A nanobody against ribosomal protein uL18

A lysine stands on a helix of the large ribosomal subunit protein uL18 from Hyphomonas neptunium, flanked by alanines and a leucine. Its hydrocarbon stem offers nonpolar contact, while its charged tip can donate hydrogen bonds. The binder considered here is a 116-residue nanobody directed at this surface. All structures and outcomes below are computational predictions, and none comes from an assay.

Target sequence: MKTSREKLQRRAQRVRTKLRRVAEGRPRLSVSRSHKNISVQIIDDEKGITLASASTLEKEVIASAKSSGNVEAAALVGKAIAERAKKAGVEDVVFDRGGYMFHGRVKALADAAREGGLKF

Starting nanobody: EVQLQASGGGLVQAGGSLRLSCAASRSISRYLSMGWYRQAPGKQRELVASIFRSGATFYPDSVKGRFAISRDNAENTVYLQMNSLKPEDTAVYYCNTFGDDGETFWGQGTQVTVSS

The predicted pose of the binder on its target:
Amino acid sequence: MKTSREKLQRRAQRVRTKLRRVAEGRPRLSVSRSHKNISVQIIDDEKGITLASASTLEKEVIASAKSSGNVEAAALVGKAIAERAKKAGVEDVVFDRGGYMFHGRVKALADAAREGGLKF
Amino acid sequence: EVQLQASGGGLVQAGGSLRLSCAASRSISRYLSMGWYRQAPGKQRELVASIFRSGATFYPDSVKGRFAISRDNAENTVYLQMNSLKPEDTAVYYCNTFGDDGETFWGQGTQVTVSS
């Protein structure tokens, strides 16, 4: 029987395979989630560099939040990555939800990033 | 679904202050957050302040320390206090709601013009 981690890795691989087919050179908005935290990076896969990032691990991002593990904290990260992307000259991305389902904290982050001006 | 009425814009000299109001047609405590955005001619709409249901706030660096968002749940109203205004703050200002389901609703804009 496959573990939850192994199932997550298989889903993430399928998502990335599809993304390469449709990316058209756009950077990838990549989500990483743990029990207590959520992080996001904007990655230029062609150059192998990170253009911007944001995380609930950053005090300046979640300074007023009550928890790092809820949808509010995820939305704060989404707003932060949208602001940082604008400063880095990035507007259009492809969303890489990894092996996570599109709900809860992952969805809150994505929805907030879109509200903040990222297009995907 | 919700109607949002933004007001309080006007003409002000650089260094001055304005307070914007955004009245909602229903309870604002139901939304994950409410926010203020601005759009200058020829530019994209940009976030200037958000306030979450918990009271947490977010500001981009361009306005941090100068603008303050607040709300009055009893009056279903969100405010934007804008201090130390600069000509580059000139824009149409919009308020919005942001729901737990990711749905957003936008109000009409109010013009803010900052003269040098």

Numbering runs sequentially along each chain and follows no antibody scheme. The lysine is target Lys79, and the binder's Leu47, Ser50, Phe52 and Phe58 gather around it. The binder's third complementarity-determining region (CDR3) lies along a neighbouring helix bearing target Lys107, Asp111, Ala112 and Glu115. Every mutation is in the binder, and each mutant is made from and compared with the baseline, the best design so far.

The CDR3 mutation p.Gly102Leu underperforms the starting design in silico by a wide margin. The glycine only grazes target Lys107 and Asp111, and with leucine the binder cannot be placed reliably. The loop may need glycine's backbone freedom, or there may be no room for a bulky side chain.

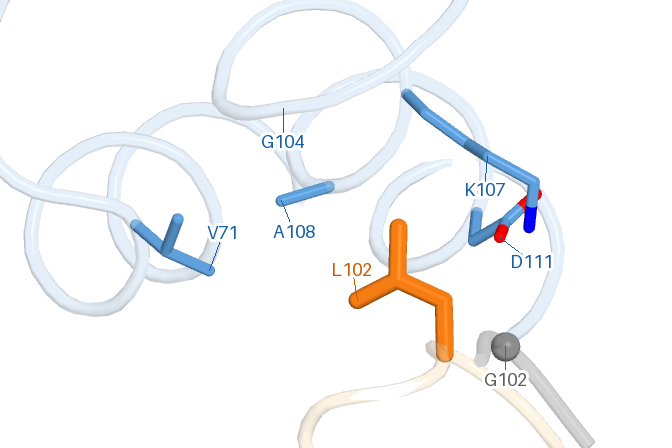
The p.Gly102Leu site near target Lys107 and Asp111, with the old residue in gray, the new in orange and target residues in blue. These views use one predicted model apiece and draw its polar contacts as dashes; the description keeps to bonds found in a majority of the models.

Also in CDR3, p.Gly99Asp outperforms the baseline in silico and is carried forward. Neither residue keeps a steady contact with the target, so the contacts do not explain the gain. Aspartate might restrict the loop to a useful shape.

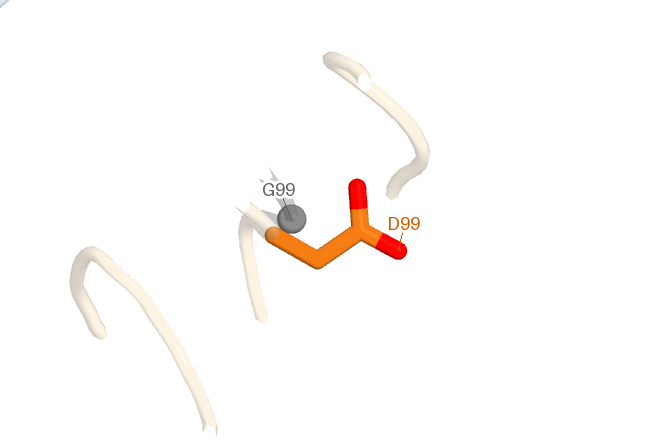
The p.Gly99Asp site, with no target residue close enough to be drawn.

The CDR2 pair p.Phe52Asp and p.Phe58His greatly underperforms in silico. Phe52 lies across target Glu72, Ala75, Leu76 and Lys79, while Phe58 covers target Lys79, Ala80 and Glu83. Neither replacement holds a steady contact, and the binder adopts a different pose. Loss of nonpolar cover over the helix is a likely cause, though the blame cannot be divided between the mutations.

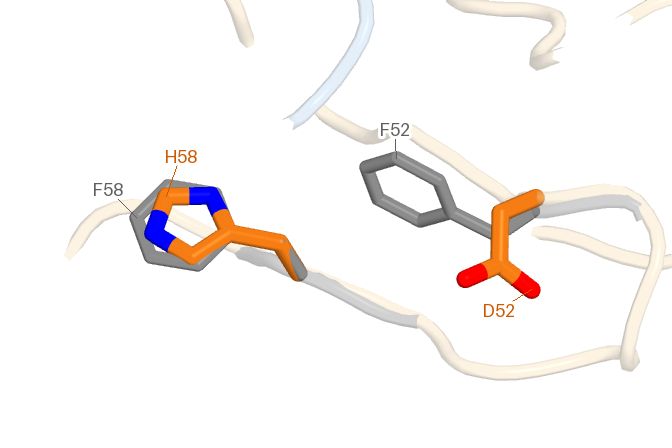
The p.Phe52Asp and p.Phe58His sites, with the old binder laid onto the new pose and no target residue near enough to be drawn.

With p.Leu32Gly in CDR1, the mutant underperforms severely in silico. The leucine rests against target Glu72, and without it the pose becomes uncertain. Glycine removes that surface and may also loosen the loop.

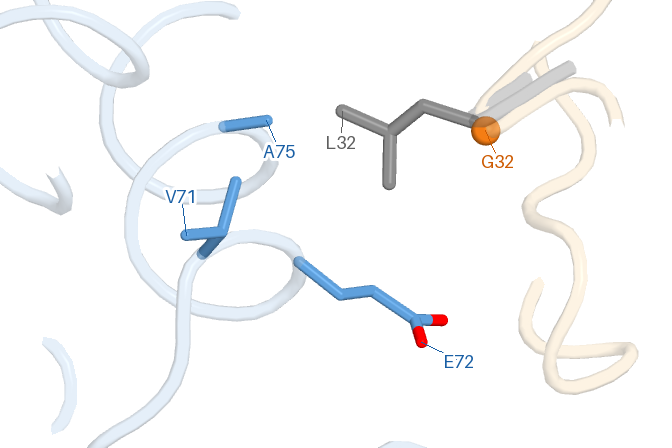
The p.Leu32Gly mutant laid onto the earlier pose, beside target Val71, Glu72 and Ala75.

The CDR2 mutation p.Ser50Tyr underperforms heavily in silico. The serine sits against target Lys79 and hydrogen-bonds to it, whereas tyrosine yields no dependable pose. Both have a hydroxyl, but tyrosine carries it much farther out, on a ring that probably crowds the lysine.

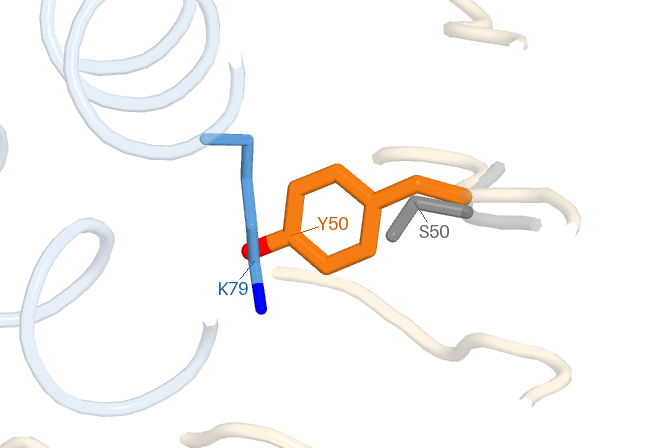
The p.Ser50Tyr site beside target Lys79.

In CDR3, p.Phe98Leu outperforms the baseline in silico and is retained. Phenylalanine touches target Asp111, Ala112 and Glu115, and leucine keeps the Ala112 and Glu115 contacts. Elsewhere, binder Ser33 gains a hydrogen bond to target Lys79 and binder Ser54 gains a backbone hydrogen bond to target Glu72, while binder Leu32 loses its contact with that glutamate. A smaller, still nonpolar side chain may let the binder settle more favorably.

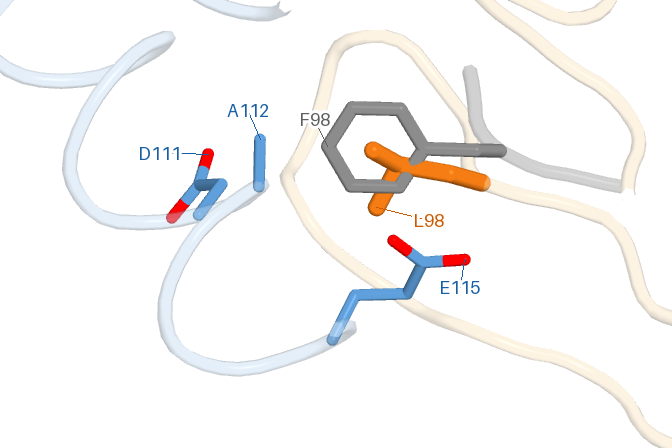
The p.Phe98Leu site against target Asp111, Ala112 and Glu115.

Together, p.Ser50Phe and p.Phe52Tyr in CDR2 underperform in silico by a large margin. The complex is no longer modelled with confidence, leaving neither the serine's bond to target Lys79 nor the ring's contacts along that helix assured. Crowding at position 50 could suffice, so this mutant says little about tyrosine at 52.

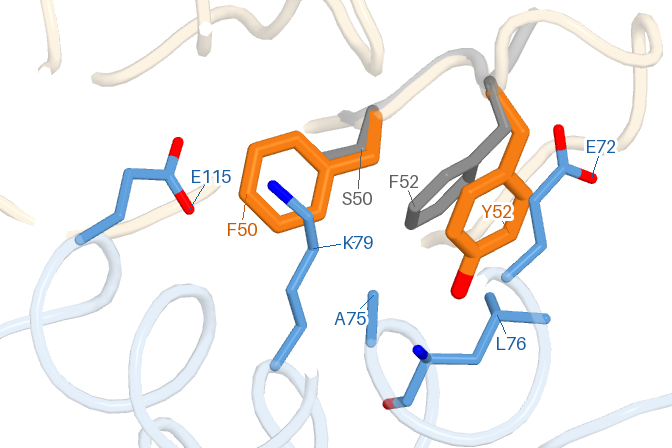
The p.Ser50Phe and p.Phe52Tyr mutant laid onto the earlier pose, near target Glu72, Ala75, Leu76 and Lys79.

The CDR2 mutant p.Ala56Gly sharply underperforms in silico. Alanine nestles against Ser64 and Ala65 in a target loop, while glycine only brushes target Ser64 and Glu72. A single methyl group seems to matter here, by filling space, steadying the backbone or both.

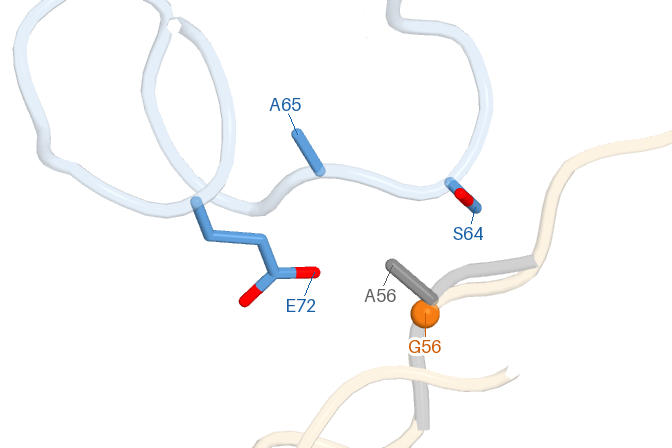
The p.Ala56Gly site near target Ser64, Ala65 and Glu72.

When p.Phe58Asp is made in CDR2, the mutant underperforms greatly in silico. In the current baseline the ring covers target Leu76, Lys79 and Ala80, and aspartate leaves no reliable pose. Although a carboxylate could in principle pair with the lysine, it is a poor partner for leucine and alanine and may be repelled by nearby target Glu83.

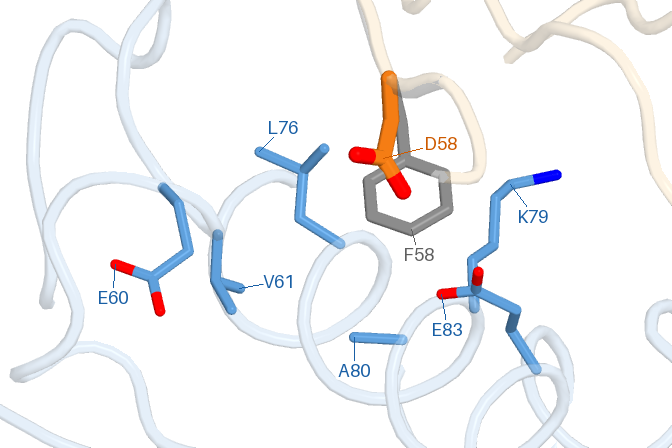
The p.Phe58Asp mutant laid onto the earlier pose, near target Leu76, Lys79, Ala80 and Glu83.

Combining p.Ser50Asp in CDR2 with p.Gly102Ile in CDR3 gives a mutant that underperforms by far in silico. The serine's bond to target Lys79 and the glycine's light touch on target Lys107 and Asp111 give way to an uncertain placement. No salt bridge is established, but aspartate cannot be judged separately, since bulk at 102 has already proved costly alone.

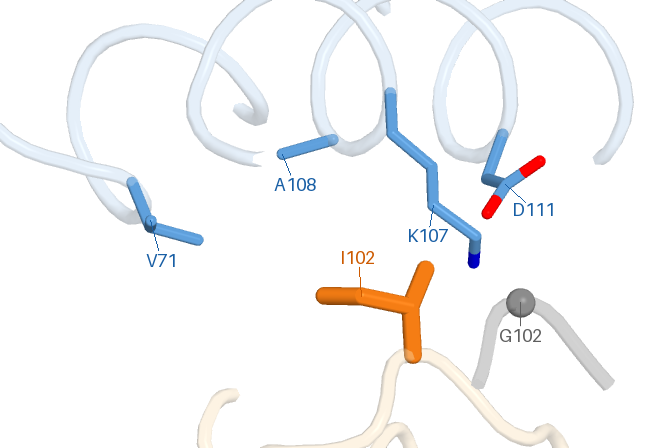
The p.Gly102Ile site of the double mutant, near target Lys107 and Asp111.

The CDR2 mutation p.Thr57Gly underperforms drastically in silico. Threonine hydrogen-bonds to target Ser64 through its backbone, yet glycine, which retains those atoms, gives no trustworthy pose. The branched side chain probably helps hold the backbone in position.

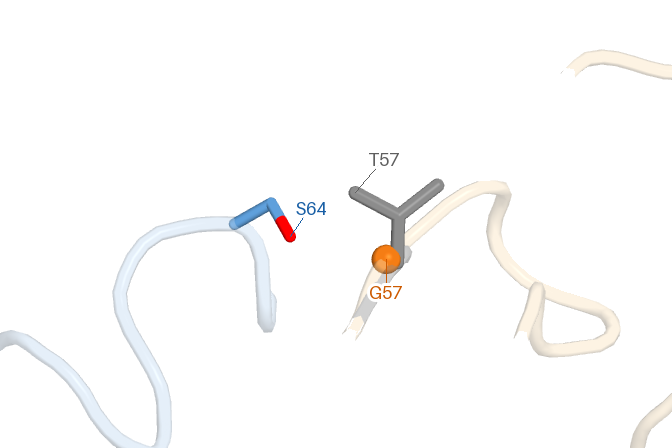
The p.Thr57Gly site beside target Ser64.

Tried on the baseline that now carries Leu98, p.Ser50Tyr again underperforms heavily in silico. The serine's close, hydrogen-bonded fit to target Lys79 is once more replaced by an unresolved pose. The change in CDR3 apparently makes no room for a ring here.

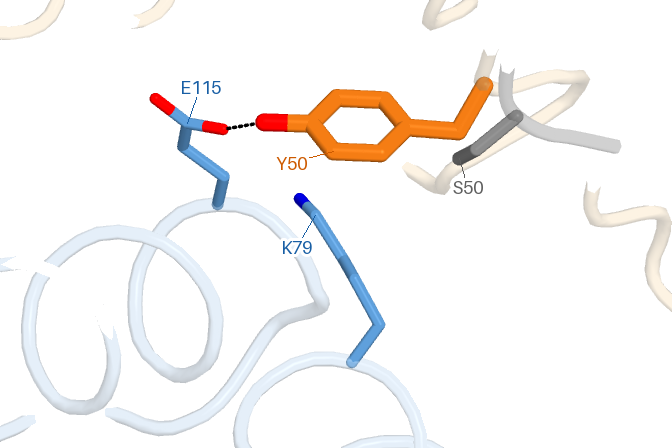
The p.Ser50Tyr site with target Lys79 and Glu115.

The mutant with p.Arg53Ser in CDR2 and p.Asp101Thr in CDR3 underperforms in silico. Serine forms a hydrogen bond to target Glu72, which arginine only skims, and threonine preserves the backbone bond to target Lys107. These contacts do not account for the decline. Each mutation does remove a charge opposite to that of its target neighbour, which might outweigh the new bond.

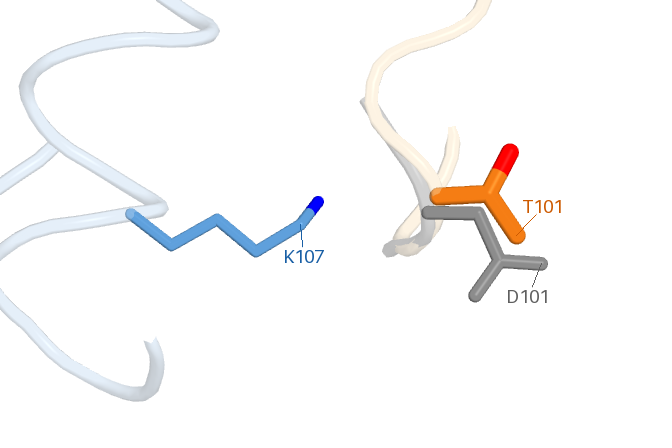
The p.Asp101Thr site of the double mutant, beside target Lys107.

In CDR1, p.Ser33Asn underperforms the baseline in silico by a wide margin. Serine hydrogen-bonds to target Lys79, but with asparagine the binder finds no well-defined position. An amide can also accept a hydrogen bond, so its greater size or different geometry is the likelier problem.

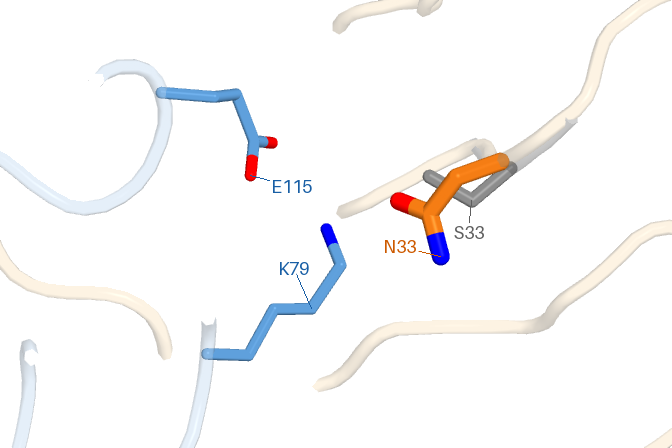
The p.Ser33Asn mutant laid onto the earlier pose, near target Lys79 and Glu115.

The pairing of p.Ser50Phe in CDR2 with p.Leu98Ile in CDR3 severely underperforms in silico. The baseline has serine on target Lys79 and leucine on target Ala112 and Glu115, while the mutant's pose is unreliable. With a ring again at position 50, the effect of isoleucine remains unknown.

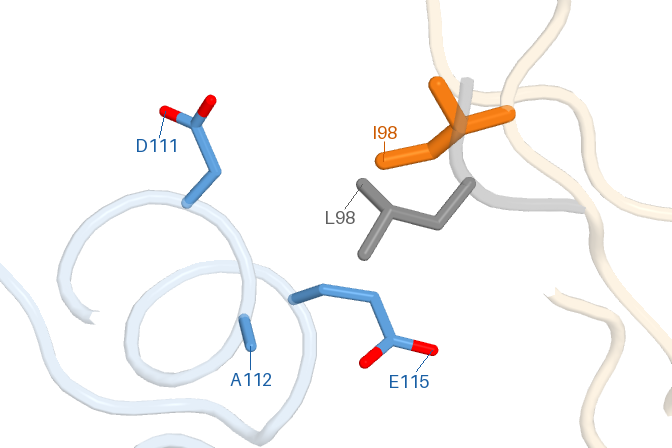
The p.Leu98Ile site of the double mutant, laid onto the earlier pose near target Asp111, Ala112 and Glu115.

On its own, p.Leu98Asn in CDR3 greatly underperforms in silico. Asparagine hydrogen-bonds to target Glu115 but gives up leucine's nonpolar contact with that residue and with target Ala112. Binder Ser33 also loses its bond to target Lys79. Since leucine surpasses both the larger phenylalanine and the similarly sized asparagine, the position appears to need moderate size and nonpolar character together.

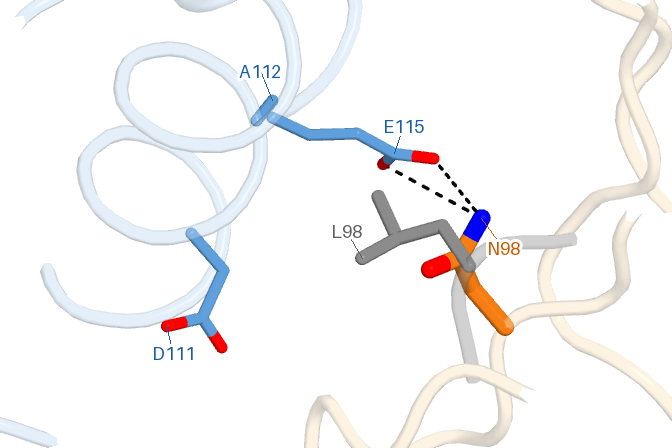
The p.Leu98Asn site against target Asp111, Ala112 and Glu115.

With p.Phe58Tyr in CDR2 and p.Asp100Tyr in CDR3, the mutant outperforms in silico and becomes the baseline. Tyr58 stays on target Leu76 and Ala80, no longer leans on target Lys79, and adds a hydrogen bond to target Glu83. Tyr100 lightly touches target Val71, Glu72 and Lys107, where aspartate only grazed Lys107, and binder Leu32 regains its contact with target Glu72. A ring that keeps its nonpolar contacts while reaching a carboxylate is a plausible advantage, but neither mutation is tested alone.

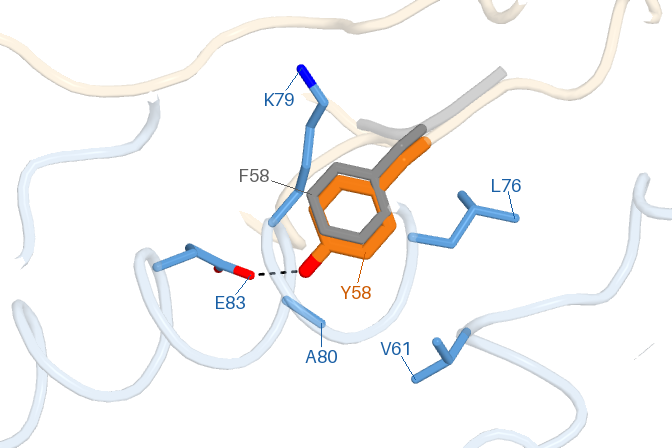
The p.Phe58Tyr site of the double mutant, near target Leu76, Lys79, Ala80 and Glu83.

The best design overall carries p.Phe58Tyr, p.Phe98Leu, p.Gly99Asp and p.Asp100Tyr. It far outperforms the starting nanobody in silico, and its interface is predicted with confidence.

Final nanobody: EVQLQASGGGLVQAGGSLRLSCAASRSISRYLSMGWYRQAPGKQRELVASIFRSGATYYPDSVKGRFAISRDNAENTVYLQMNSLKPEDTAVYYCNTLDYDGETFWGQGTQVTVSS

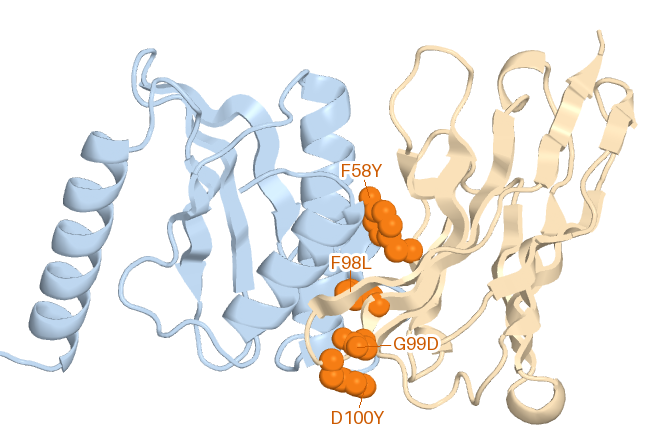
The final complex, with the target in pale blue, the binder in pale orange and the side chains that differ from the start as orange spheres.

The predictions favor a binder that meets target Lys79 with small serines at 33 and 50 and covers the surrounding helix with rings, phenylalanine at 52 and tyrosine or phenylalanine at 58. They favor Ala56 and Thr57 against the target's Ser64 loop, Leu32 beside target Val71 and Glu72, and a medium-sized nonpolar residue, Leu98, on target Ala112 and Glu115. Binder Tyr37 and Asn96 also hydrogen-bond to that glutamate, though neither is varied. Within CDR3, aspartate is preferred to glycine at 99, while Gly102 is best left alone.

The changes to avoid, on these predictions, are larger side chains at 33, 50 or 102, glycine at 32, 56 or 57, and short polar groups in place of the nonpolar contacts at 58 and 98, and probably at 52. At this site a new hydrogen bond appears most useful when the nonpolar contact around it is preserved.